Side-chain changes in a minibinder against a DUF4265 domain-containing protein

The target, a DUF4265 domain-containing protein from Actinomycetes: MFGGPATALGMGAEVLAPDRVRLPFAPWAALNAAKGDIFRVQRGTDGELWVQEKLEASGYCAIRVVLASDSPLGPLDTGTEVILEKFTALGVTGGGMFGLAVIDVPPEADLYLVRHLLNSGARDGWWDYDELCVTDAWNAAEAP

The starting binder, 63 residues long: MSLEQLILLAKAIAFSAPYFPGYPNRVRFFAEVRIEPNSDDEVTITVKQGDETFEITLRKEKR

The site centred on target residues L9 to A13, which paired with the binder's backbone, and a nonpolar surface including F25, P27, W28, L31 and V51. Target M97 and F98 met the first helix, while E48, R64 and D130 offered charges. Structures and binding outcomes alike were computed, and nothing was measured. Each trial mutated the best binder so far, called the template.

The first trial changed F to R at position 54, in the fourth strand, where the ring lay against target L31 and R64. This sequence was predicted to bind much more tightly. Arginine still touched target L31 and formed a salt bridge with D130, suggesting that a long, charged side chain suited this mixed surface. It became the template.

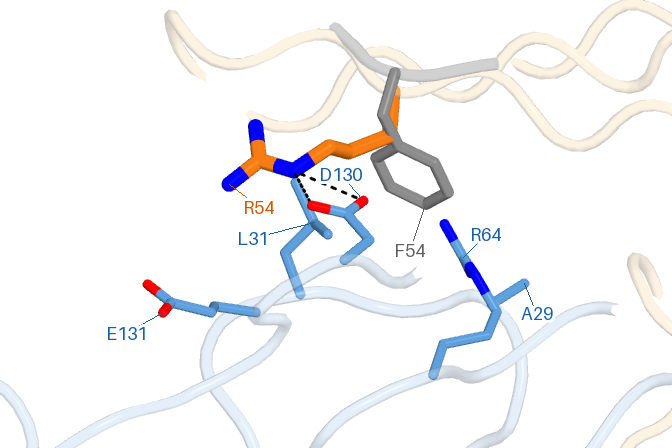
F to R at position 54, with the old side chain gray, the new one orange, and target residues including L31, R64 and D130 blue. Each close-up shows one of several predicted models, with close polar atoms joined by dashes; the discussion ignores those that don't recur across predictions.

Next came A to R at position 17, in the second helix, where alanine touched target M11 and made a backbone hydrogen bond with G10. Estimated affinity stayed close to the template's. Arginine lay against target F25 and W28 instead, apparently an even exchange, and was not kept.

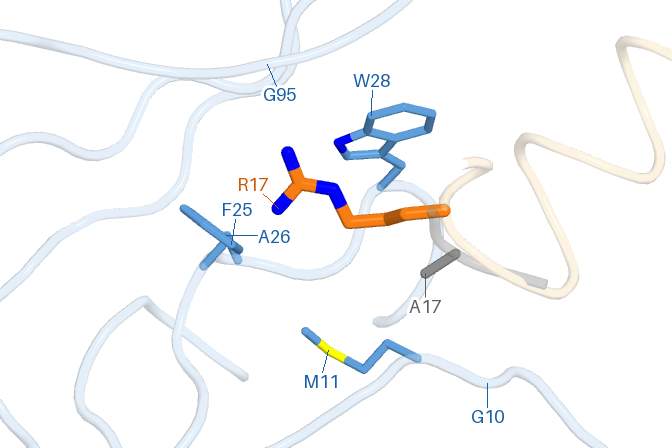
A to R at position 17, with target G10, M11, F25 and W28.

The mutation K to I at position 48 replaced a third-strand lysine that had no lasting contact with the target. In the model, the binder appeared to hold just as tightly. Isoleucine did not engage the target either, which probably explained the result, and lysine stayed.

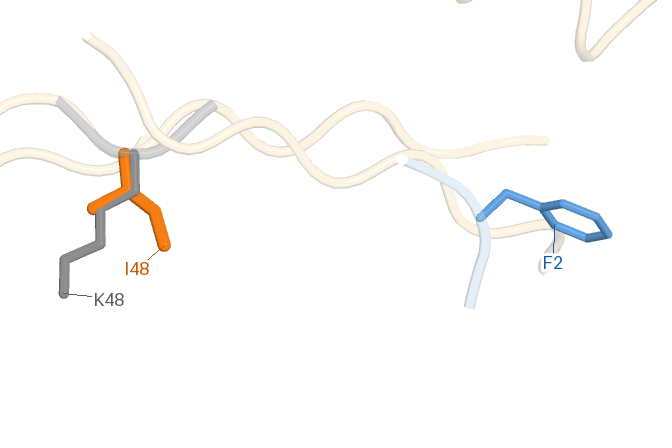
K to I at position 48, with target F2.

The fourth trial paired F to V at position 15 with S to N at position 16, where the first helix ended. The phenylalanine had rested on target A8, and the serine grazed G10. The pair gave a stronger predicted binder. Valine touched target G10, while asparagine settled against M11, P27 and W28 and hydrogen-bonded to the backbone of A26 and W28. An amide satisfying backbone groups is a plausible explanation, but neither mutation was tested alone. Both were carried forward.

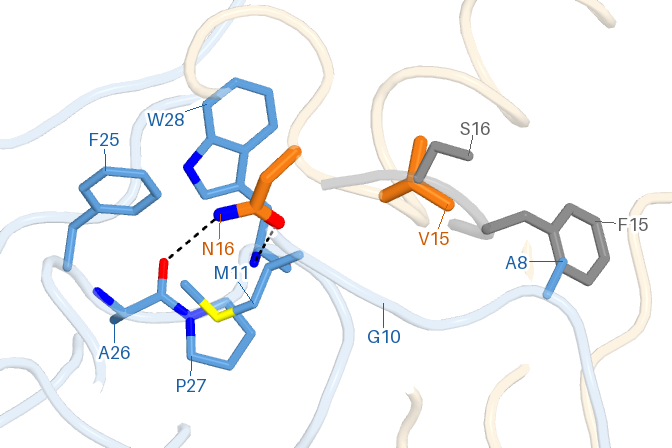
F to V at position 15 and S to N at position 16, with target G10, A26 and W28, the old binder overlaid on the new pose.

P to L at position 18 came with F to P at position 30. The second-helix proline had touched target W28 and M97, and the loop phenylalanine W50. Computed binding was essentially unchanged. Leucine only brushed target M97, while the new proline met both W50 and V51, so loss and gain may have cancelled. The template stood.

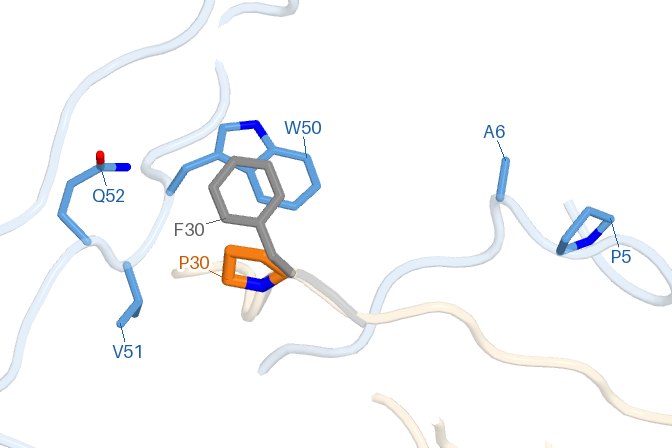
F to P at position 30, with target W50, V51 and Q52.

Q to K at position 49 altered a third-strand glutamine that lay against target L31 and hydrogen-bonded to its backbone. Binding was predicted to deteriorate sharply. The variant could not be placed reliably on the target, so there were no new contacts to interpret. Perhaps a charged amine could not stand in for the neutral amide. Glutamine was retained.

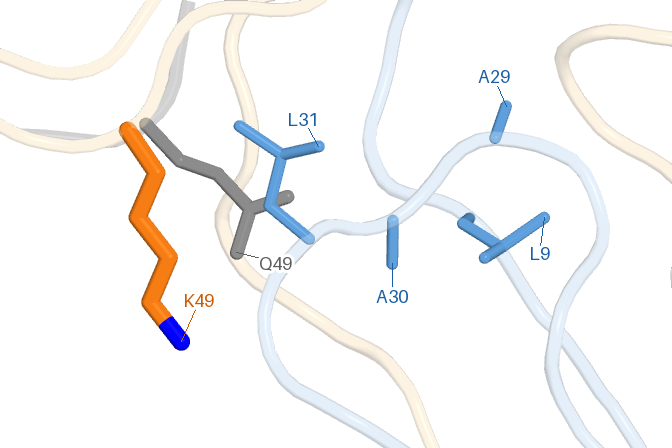
Q to K at position 49, with target A29, A30 and L31.

The seventh trial combined V to A at position 15 with F to Y at position 29. Valine had touched target G10, and the loop phenylalanine sat in a pocket including target L9, M11, P27, A30 and V51. This sequence was modelled as binding more loosely and was dropped. Alanine made only glancing contacts, while tyrosine kept most of the pocket. Either reduced packing or a hydroxyl in nonpolar surroundings could have been responsible.

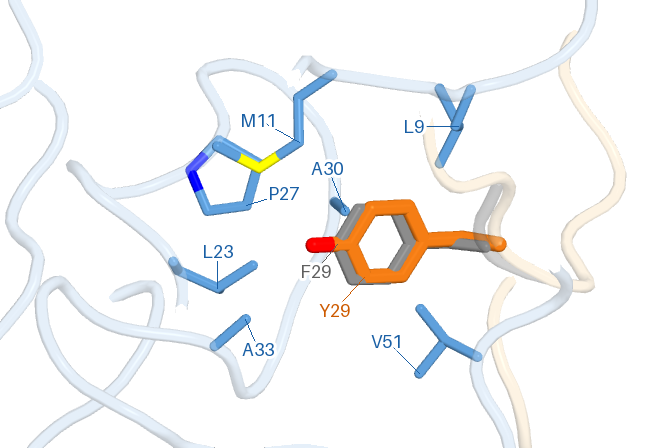
F to Y at position 29, with target L9, M11, P27 and V51.

I to Y at position 56 was tried with E to I at position 61. The fourth-strand isoleucine had contacted target A29, R64 and L100, while the loop glutamate touched P75 and hydrogen-bonded to the L76 backbone. Estimated affinity fell far below the template's. Tyrosine lost target A29, and the new isoleucine lost the hydrogen bond, although it removed a negative charge near target D77. Extra bulk or the missing bond may have outweighed that relief. Neither was kept.

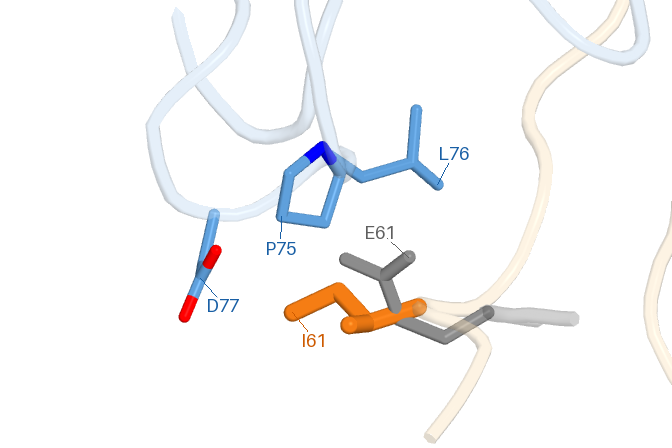
E to I at position 61, with target P75, L76 and D77.

The ninth trial made Y to E at position 19 and R to H at position 54. The second-helix tyrosine had lain on target F25 and W28 and bonded to the backbone of G94 and G95, while arginine paired with D130. The modelled binder appeared to hold much less tightly. Glutamate found no stable partner, and histidine hydrogen-bonded to target A29 and R64 but lacked the salt bridge. Either loss could have mattered, and the pair was discarded.

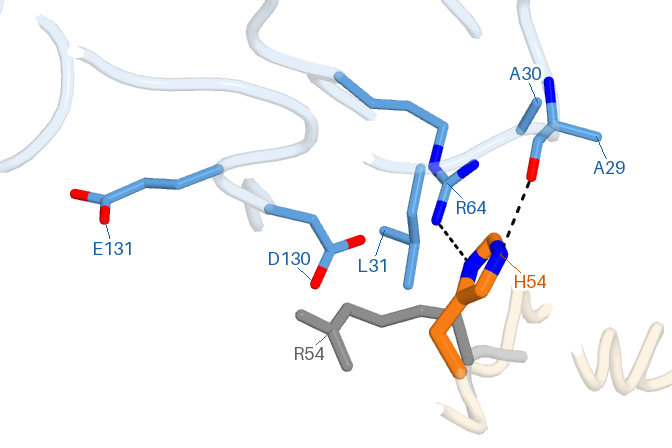
R to H at position 54, with target A29, L31, R64 and D130.

F to L at position 29 changed only the ring in the pocket around target M11, P27 and V51. The result was a much weaker predicted binder. Leucine preserved the backbone bond to target L9 but packed against just P27 and V51. It was probably too small to fill the space, so phenylalanine stayed.

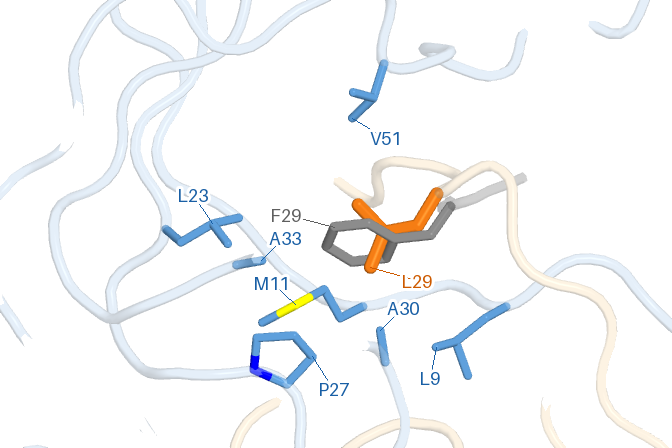
F to L at position 29, with target L9, M11, P27, A30 and V51.

N to G at position 25 removed a loop side chain that touched target V15, at a residue whose backbone bonded to A13. Computed binding remained level with the template. Glycine gave up the side-chain contact but kept the bond, suggesting that the main chain did the work here. It was not adopted.

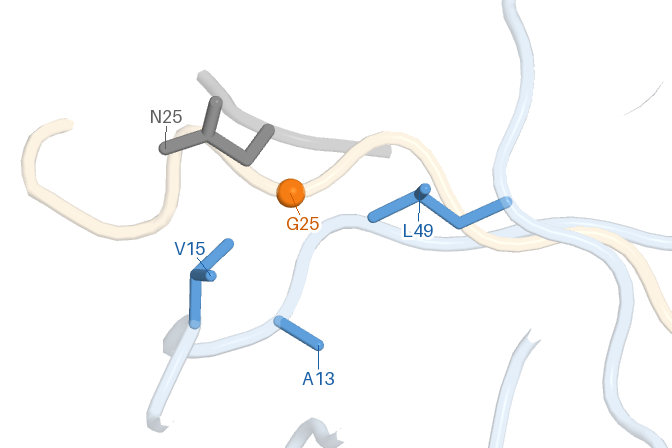
N to G at position 25, with target A13, V15 and L49.

G to R at position 22 added a side chain in the second helix, where glycine had no persistent target contact. Binding was predicted to improve. Arginine merely grazed target F25, and nearby binder F20 gained a contact with target G12 as other contacts disappeared. These changes did not clearly explain the gain. The variant became the template.

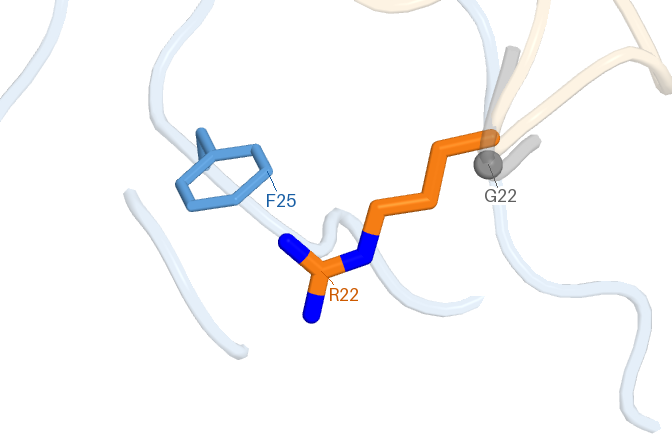
G to R at position 22, with target F25.

The thirteenth trial joined I to R at position 13 with R to K at position 54. The first-helix isoleucine had nestled among target W28, M97 and L100, while arginine engaged L31, D130 and the E131 backbone. This sequence was predicted to bind far more loosely, and the binder shifted on the target. The new arginine kept only target W28, and lysine only L31. Charge in a nonpolar patch and the lost salt bridge were both plausible causes. The template was retained.

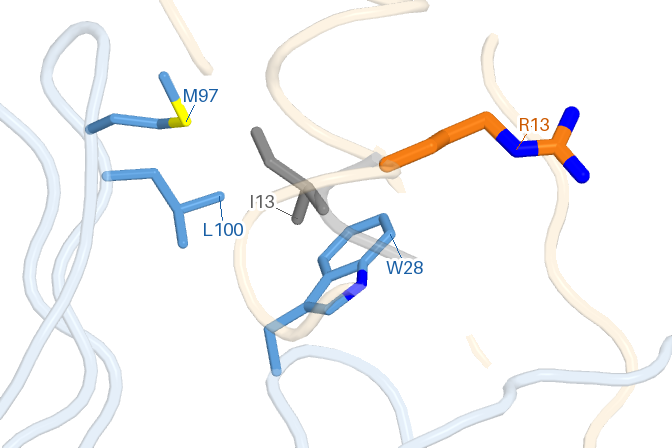
I to R at position 13, with target W28, M97 and L100.

R to L at position 28 accompanied F to Y at position 29. The first-strand arginine had touched target A8 and W50 and formed a salt bridge with E48, beside the phenylalanine in its pocket. Estimated affinity was much lower than the template's. The backbone bonds survived, but leucine lost target A8 and the salt bridge, and tyrosine lost G10, M11 and P27. Poorer packing at either position may have contributed, and neither mutation was kept.

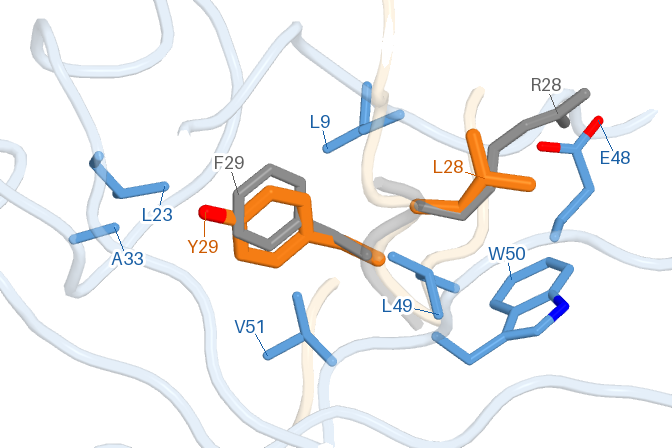
R to L at position 28 and F to Y at position 29, with target L9, E48, W50 and V51.

Y to I at position 23 replaced a loop tyrosine resting on target G12, P24 and F25. In the prediction, the binder appeared to hold less tightly. Isoleucine kept those neighbours and added target A13, so the contacts did not account for the decline. A flat ring may simply have fitted better, and tyrosine stayed.

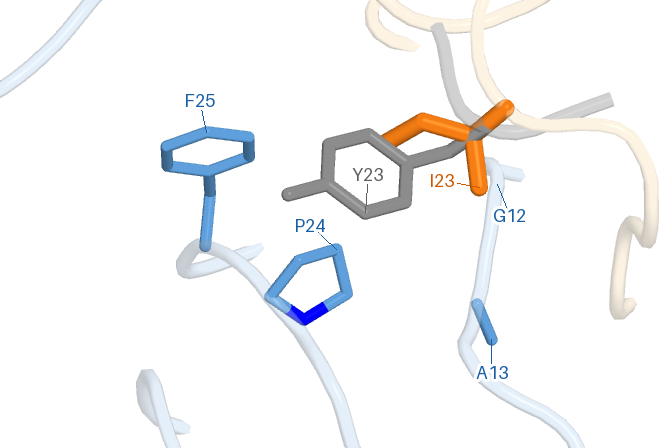
Y to I at position 23, with target G12, A13, P24 and F25.

R to K at position 28 exchanged the arginine that met target A8, E48 and W50. The binder ended up with much the same predicted affinity as the template. Lysine preserved the packing and the backbone bonds to target L49 and V51 without the salt bridge, implying that the bridge was dispensable. The template was unchanged.

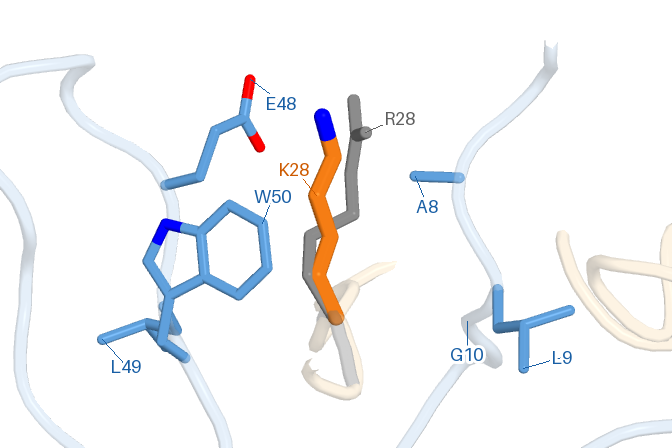
R to K at position 28, with target A8, E48, L49 and W50.

The best design carried V15, N16, R22 and R54, and was predicted to bind far better than the start: MSLEQLILLAKAIAVNAPYFPRYPNRVRFFAEVRIEPNSDDEVTITVKQGDETREITLRKEKR

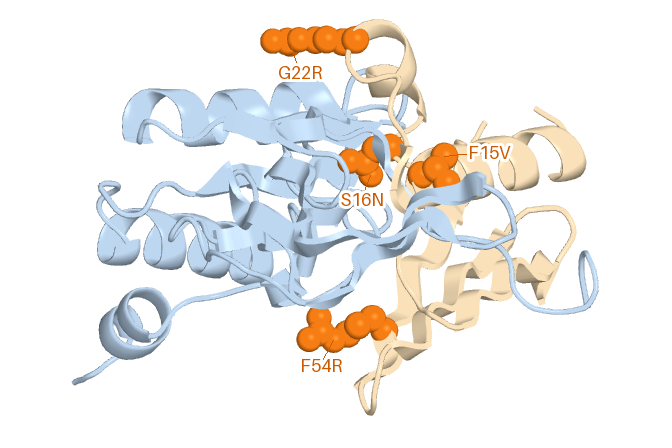
The final complex, with the target pale blue, the binder pale orange, and side chains that differ from the start as orange spheres.

For this target, the predictions favor a binder that pairs its backbone with the target around positions 25 to 29 and fills the adjoining pocket with F29. They favor R54 reaching target D130, Q49 bonding to the backbone of target L31, and tyrosine over isoleucine at position 23. Binder V15 and N16 helped as a pair, and R22 helped for unclear reasons. Position 28 accepted either long, basic side chain, while positions 17, 25 and 48 tolerated the mutations tried, as did 18 and 30 together.

The predictions argue most directly against leucine at position 29 and lysine at 49. More tentatively, since the evidence came from paired mutations, they favor keeping binder I13 and Y19 on the nonpolar surface around target W28 rather than putting charges there, retaining I56 and E61, and avoiding leucine at 28, tyrosine at 29, and histidine or lysine at 54.